Editing a minibinder against a LysR family transcriptional regulator

This site on a LysR family transcriptional regulator from Alphaproteobacteria poses a mixed chemical problem. It combines a helix rich in arginine, a short strand, and a loop tryptophan near the end of another helix, so a partner meets charge, backbone and aromatic surface together. Every structure and effect described here is a prediction, and no binding measurement enters the account.

The target sequence: MKETAKFPDSIELRHLRYFIAAAEHGSFRKAGSSLGLSQSAISRCIADLEDRMGASLFHRHAWGVSQTFAGQRFLHRARRAIKTIDEGAHEVAAAGRSEQGRGQCPGWWCRRPRAEPSA

The starting minibinder, 64 residues long: PPSPDEANVYGATYDKNDNPVLMRIRMKKSELTHEKIKSRLKAYVREELPGYDEDDVAIMEVDQ

This is the structural model for those sequences.
Amino acid sequence: MKETAKFPDSIELRHLRYFIAAAEHGSFRKAGSSLGLSQSAISRCIADLEDRMGASLFHRHAWGVSQTFAGQRFLHRARRAIKTIDEGAHEVAAAGRSEQGRGQCPGWWCRRPRAEPSA
Amino acid sequence: PPSPDEANVYGATYDKNDNPVLMRIRMKKSELTHEKIKSRLKAYVREELPGYDEDDVAIMEVDQ
């Protein structure tokens, strides 16, 4: 049996969110403040992510953090992944709020446009 | 080459087709904070690199 646990199931959404926040704020402390978490929670999550990927993602400087080559590539992908997931979740939540939605649907997926023309 | 009180600041971003671009700006060493570096790189993208995403900027390197 072959194990490739480094990629399947090894990276979680909180890794991506914490990583993006650290990159956006330039420090683990500020990233923690923005997420309602301690600096140590951010630092441990980032270290865990780096261990799982087998690469350092940040360089540290007196003025803050910057991305390694691997880090800038992953930041690009992580931002797109989170944006896609957030957009999808928003569309589902808006469509699924039957108590608040009143039958209105914000996206194409709940209208089935070729099957139900408006009366 | 930068003057003695300036640093080269490198960043990267992408266009909508995932094509990368590296960029270099110069900043006074006294102005090197994460917020100012990010702001300057985003302004550079907005002003000089049409088609590239200023919200996708990564700070890569600072040479002093």

In the starting model, the binder's third strand pairs with the target strand at Gln67, and its first helix lies against target Glu24 to Gly26 and Trp63. Binder Tyr14, Asp18 and Asp56 face the target helix that carries Gln72, His76 and the arginines. Each mutant is made from the running best and compared with it.

The first mutant is D18E/D55E. Binder Asp18, on the second strand, hydrogen-bonds to target His76 and forms salt bridges with Arg77 and Arg80, while binder Asp55, in a loop, only grazes target Glu24 and Arg79. The predicted effect is negative, and the starting design stays. The mutant cannot be placed reliably on the target. Both edits keep the charge, so added length may be the trouble, but this pair cannot show at which position.

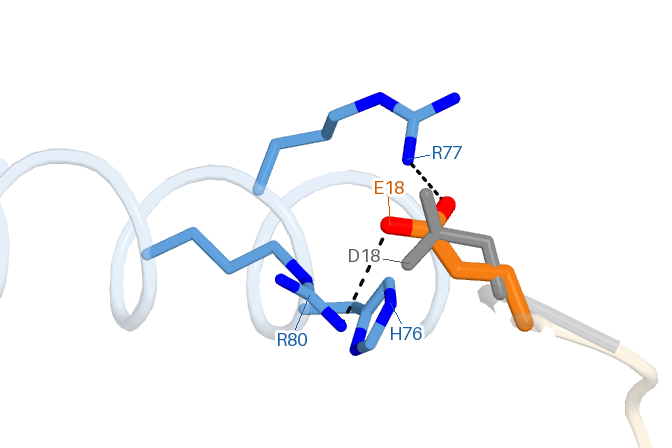
D18E beside target His76, Arg77 and Arg80, with the old side chain gray, the new one orange and target residues blue. Only one of the repeated predictions is pictured each time, with dashes for its possible hydrogen bonds; some don't hold up in repeat predictions, and the text doesn't count them.

H34F changes the binder's first helix, where His34 hydrogen-bonds to the backbone of target Ala23 and Gly26 and rests against His25, Gly26 and Trp63. Computed binding goes up, and this becomes the running best. Phe34 gives up the hydrogen bonds, keeps the packing and extends it to target Glu24. A nonpolar ring covering this patch appears to be worth more than the polar contacts it replaces.

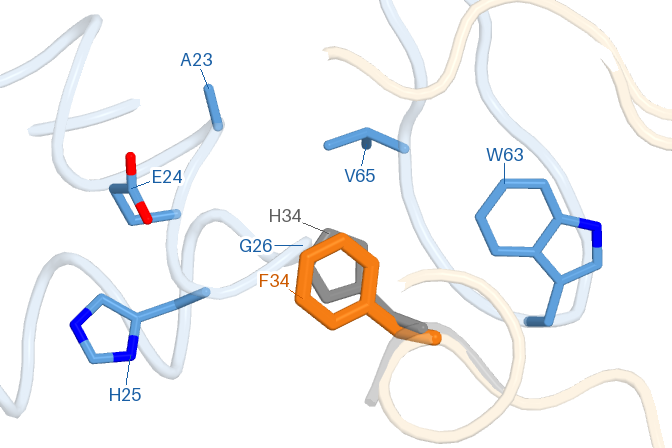
H34F with target Ala23 to Gly26, Trp63 and Val65.

Y14R replaces a tyrosine on the binder's first strand that hydrogen-bonds to target Gln72 and leans on His76. The edit is predicted to impair binding severely and is dropped. No dependable model of the complex emerges. Plausibly, losing the ring and adding positive charge near an arginine-rich helix both cost something.

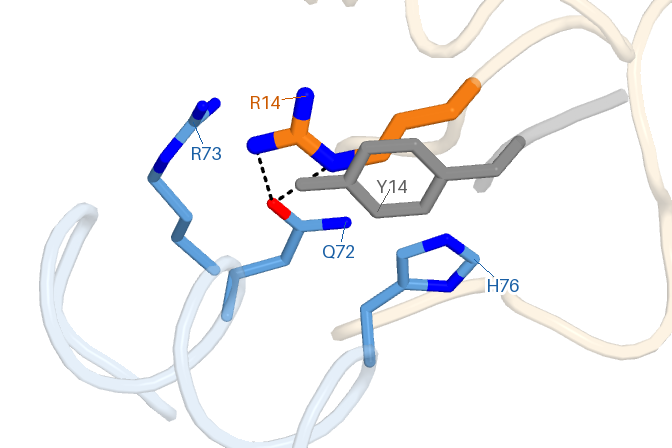
Y14R with target Gln72, Arg73 and His76.

D18L puts leucine in place of the binder aspartate that engages target His76, Arg77 and Arg80. Predicted binding is much weaker, so Asp18 stays. The mutant's position on the target is uncertain, but leucine cannot form salt bridges, which is the likely cause.

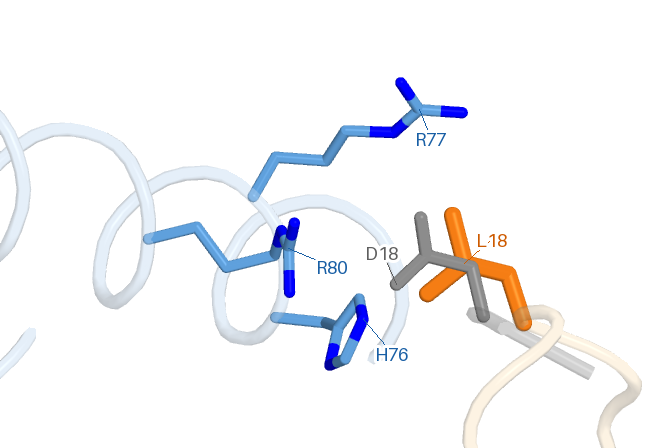
D18L with target His76, Arg77 and Arg80.

D18E/F34L lengthens that same aspartate and swaps out the binder ring lying on target Glu24 to Gly26 and Trp63. The pair is predicted to be very harmful and is set aside. There is no trustworthy arrangement to inspect. A displaced carboxylate and a smaller nonpolar surface could each contribute.

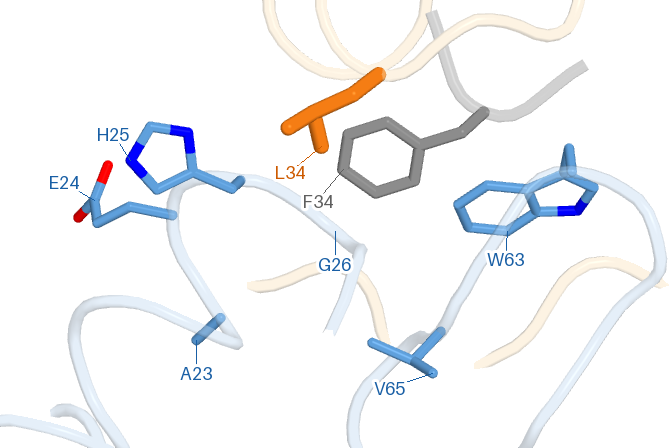
F34L with target Ala23 to Gly26, Trp63 and Val65.

V62F enlarges a valine on the binder's third strand that touches target Trp63. Computed binding is essentially unchanged, and the running best keeps valine. Phe62 finds no lasting contact. Binder Glu61 now meets target His59, while binder Met60 loses its backbone hydrogen bond to target Ser66. The valine's contact seems dispensable, or else these shifts offset each other.

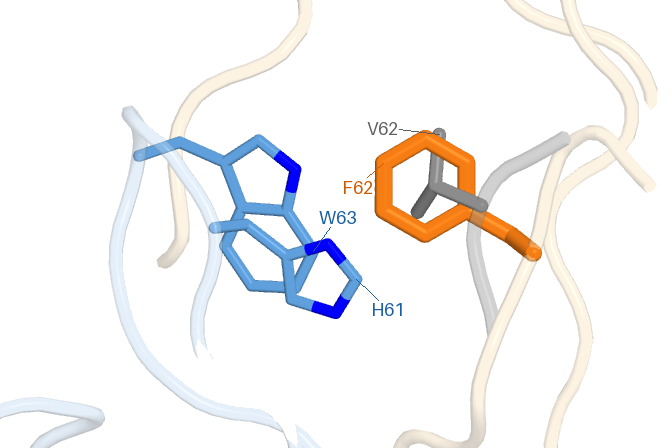
V62F with target His61 and Trp63.

L22K alters a leucine on the binder's second strand that has no persistent contact with the target. The edit is predicted to improve binding and is carried forward with H34F. Lys22 makes no persistent contact either, so the interface contacts do not explain the gain.

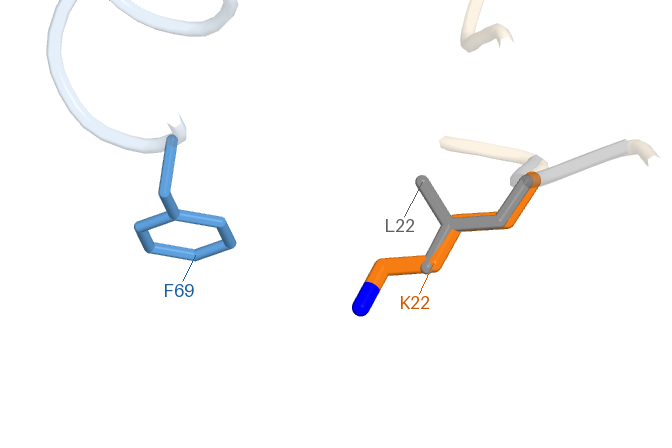
L22K with target Phe69.

V21K/L32V edits binder Val21, a second-strand residue without a regular target partner, and binder Leu32, a loop residue that by now only brushes target Trp63. The predicted effect is positive, and both edits join the running best. Val32 settles against Trp63, while Lys21 gains no partner. A snugger fit at the tryptophan may help, though neither edit is tested alone.

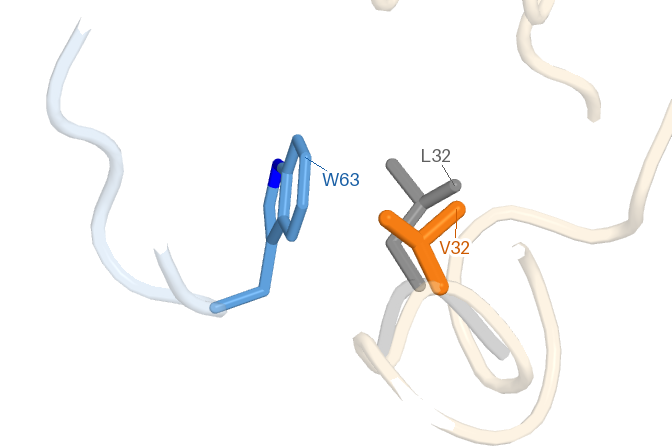
L32V with target Trp63.

I37Y/M60G involves the binder's first helix and third strand. Ile37 rests on target Trp63, and Met60 lies against target Phe69 and Gln72 while its backbone hydrogen-bonds to Ser66. Computed binding goes down sharply, and neither edit is kept. Tyr37 still touches Trp63, but Gly60 retains only the backbone bond. Among other shifts, binder Ile59 leaves Trp63 and binder Tyr14 loses its bond to Gln72. Glycine probably sacrifices packing and loosens the strand, although crowding by the tyrosine could also matter.

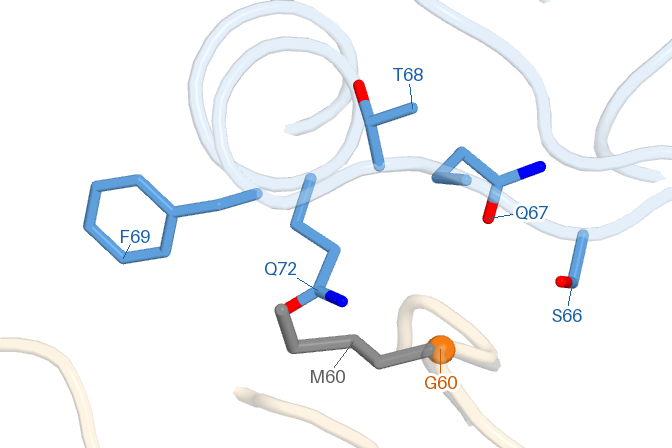
M60G with target Ser66 to Phe69 and Gln72.

D18L returns on the updated running best, where binder Asp18 still bonds to target His76, Arg77 and Arg80. The predicted effect is again strongly negative, and the edit is discarded. This time the contacts can be read: Leu18 lies against His76 and Arg80, with no hydrogen bond or salt bridge. Nonpolar contact appears to be a poor substitute for charge pairing here.

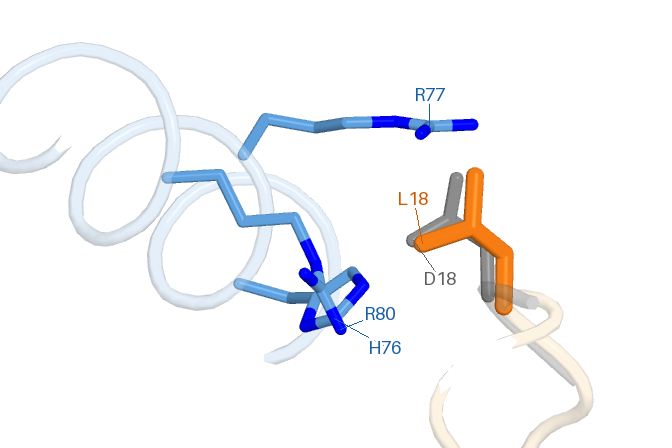
D18L beside target His76, Arg77 and Arg80.

F34N/K38F falls within the binder's first helix. Phe34 covers target Glu24 to Gly26 and Trp63, and Lys38 forms a salt bridge with target Glu24 and hydrogen-bonds to its backbone. Predicted binding is far weaker, and the running best stands. Asn34 bonds to the Gly26 backbone but covers only Gly26 and Trp63, while Phe38 lies on Ala23 and Glu24 without polar bonds. Binder Met60 also loses touch with target Phe69. Reduced coverage, the missing charge pair or both may be responsible.

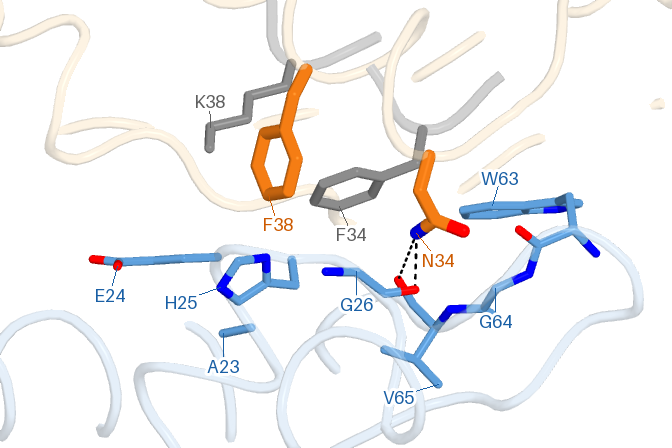
F34N/K38F with target Ala23 to Gly26 and Trp63 to Val65.

F34W/I59Y enlarges two binder residues that touch target Trp63. Phe34 also covers target Glu24 to Gly26, and Ile59, on the third strand, touches target Ser66 and pairs backbone to backbone with Gln67. The mutant is predicted to impair binding greatly and is not retained. Both new rings keep their packing partners, and Trp34 even adds hydrogen bonds to the Glu24 and His25 backbone. However, binder Val32 and Val62 come off Trp63, which suggests that extra bulk displaces the tryptophan's other neighbours.

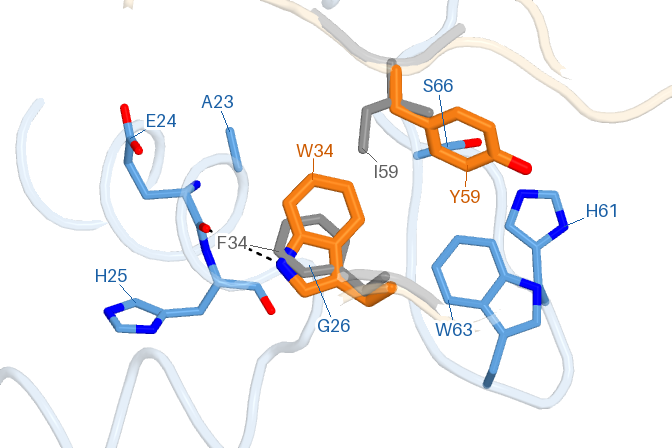
F34W/I59Y with target Ala23 to Gly26, His61, Trp63 and Ser66.

D55E now appears alone, at a binder loop aspartate that just reaches target Arg79. It is predicted to be harmless but brings no gain, so Asp55 stays. Glu55 only skims target Glu24 and Arg79, and packing against target His76 shifts from binder Asp56 to Asp18. This points to D18E as the likelier liability in the first mutant, although the background has since changed.

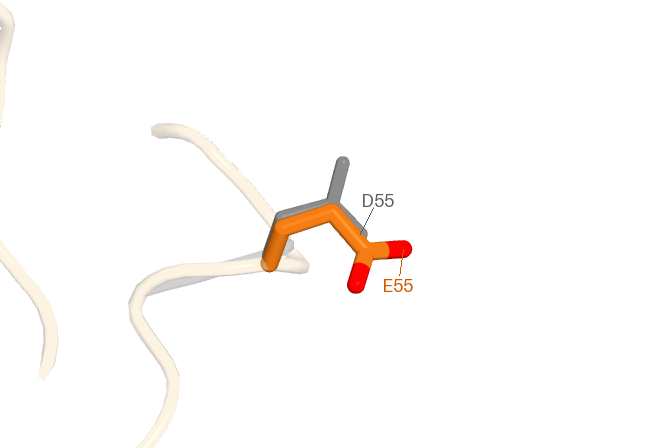
D55E, with no target residue near enough to be drawn.

I59N puts a polar side chain where binder Ile59 touches target Trp63 and Ser66 and pairs with Gln67. Computed binding goes down steeply, and isoleucine is kept. Asn59 preserves the strand pairing and the Ser66 contact, but loses Trp63 and an additional backbone bond to Gln67. Pairing alone seems insufficient without a nonpolar side chain against the tryptophan.

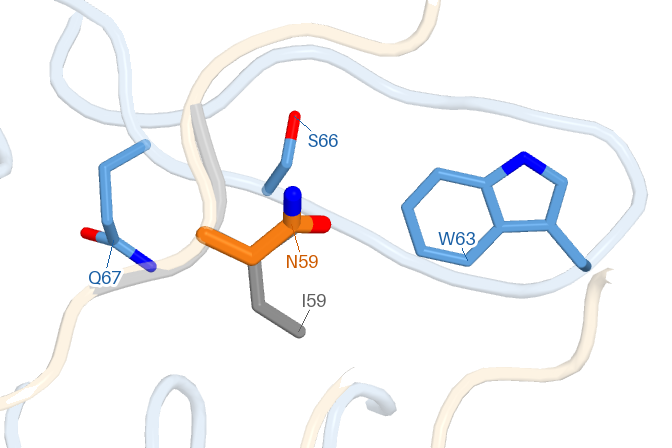
I59N with target Trp63, Ser66 and Gln67.

M60F replaces the binder methionine that lies on target Phe69 and Gln72 and bonds through its backbone to Ser66. The edit is predicted to be harmful and is left behind. Phe60 holds only Gln72, and hydrogen bonds from binder Tyr14 to Gln72 and from the binder Asp56 backbone to target Arg79 disappear. A rigid ring probably cannot follow the surface that flexible methionine fits.

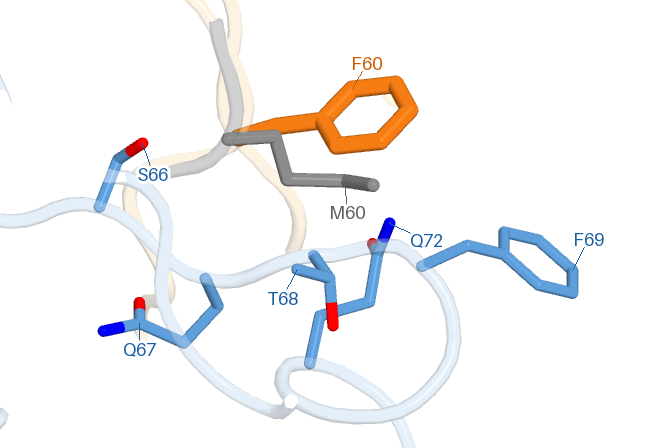
M60F with target Ser66 to Phe69 and Gln72.

D56Y changes a binder loop aspartate that touches and hydrogen-bonds to target His76, and holds Arg79 by a salt bridge and a backbone hydrogen bond. Predicted binding is much weaker, so Asp56 remains. Tyr56 spreads over target His76, Arg79 and Arg80 and keeps the backbone bond, but the side chain's polar bonds vanish, and binder Ala58 leaves target Gln72. As at position 18, packing apparently cannot replace a carboxylate.

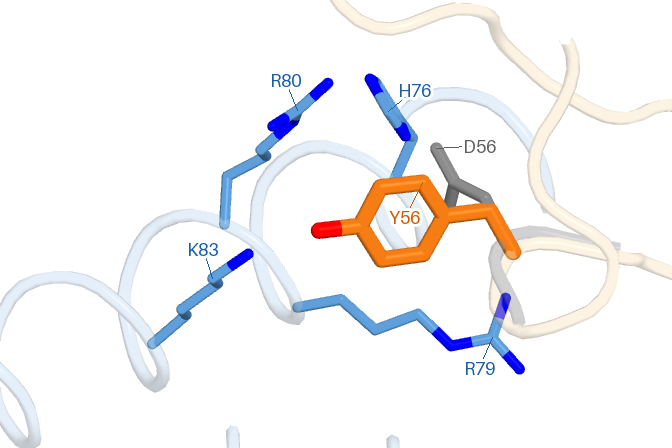
D56Y with target His76, Arg79, Arg80 and Lys83.

The overall best design carries V21K/L22K/L32V/H34F. Its predicted binding is far stronger than that of the start, and its interface is modelled with confidence.

Its sequence: PPSPDEANVYGATYDKNDNPKKMRIRMKKSEVTFEKIKSRLKAYVREELPGYDEDDVAIMEVDQ

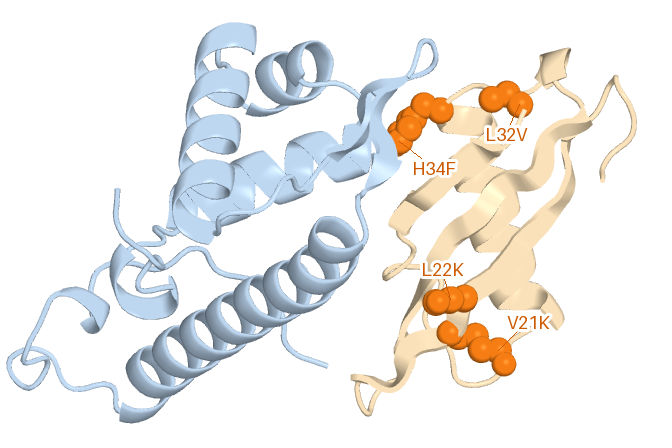
The final complex, with the target pale blue, the binder pale orange and side chains that differ from the start as orange spheres.

Against the target's basic helix, the predictions favor aspartates at binder positions 18 and 56, and tyrosine over arginine at 14. Along the paired strand they favor compact, nonpolar Ile59 and flexible Met60. Around target Trp63 and Glu24 to Gly26 they favor binder Phe34, accompanied by Val32, Ile37 and Lys38, though those three are varied only in paired edits. Binder positions 55 and 62 tolerate the edits tried, and lysine at 22 is favored for reasons the contacts leave open. The changes to avoid are removing the carboxylates at 18 and 56, making position 59 small and polar, exchanging Met60 for a ring or probably for glycine, and piling larger aromatics around the target's tryptophan.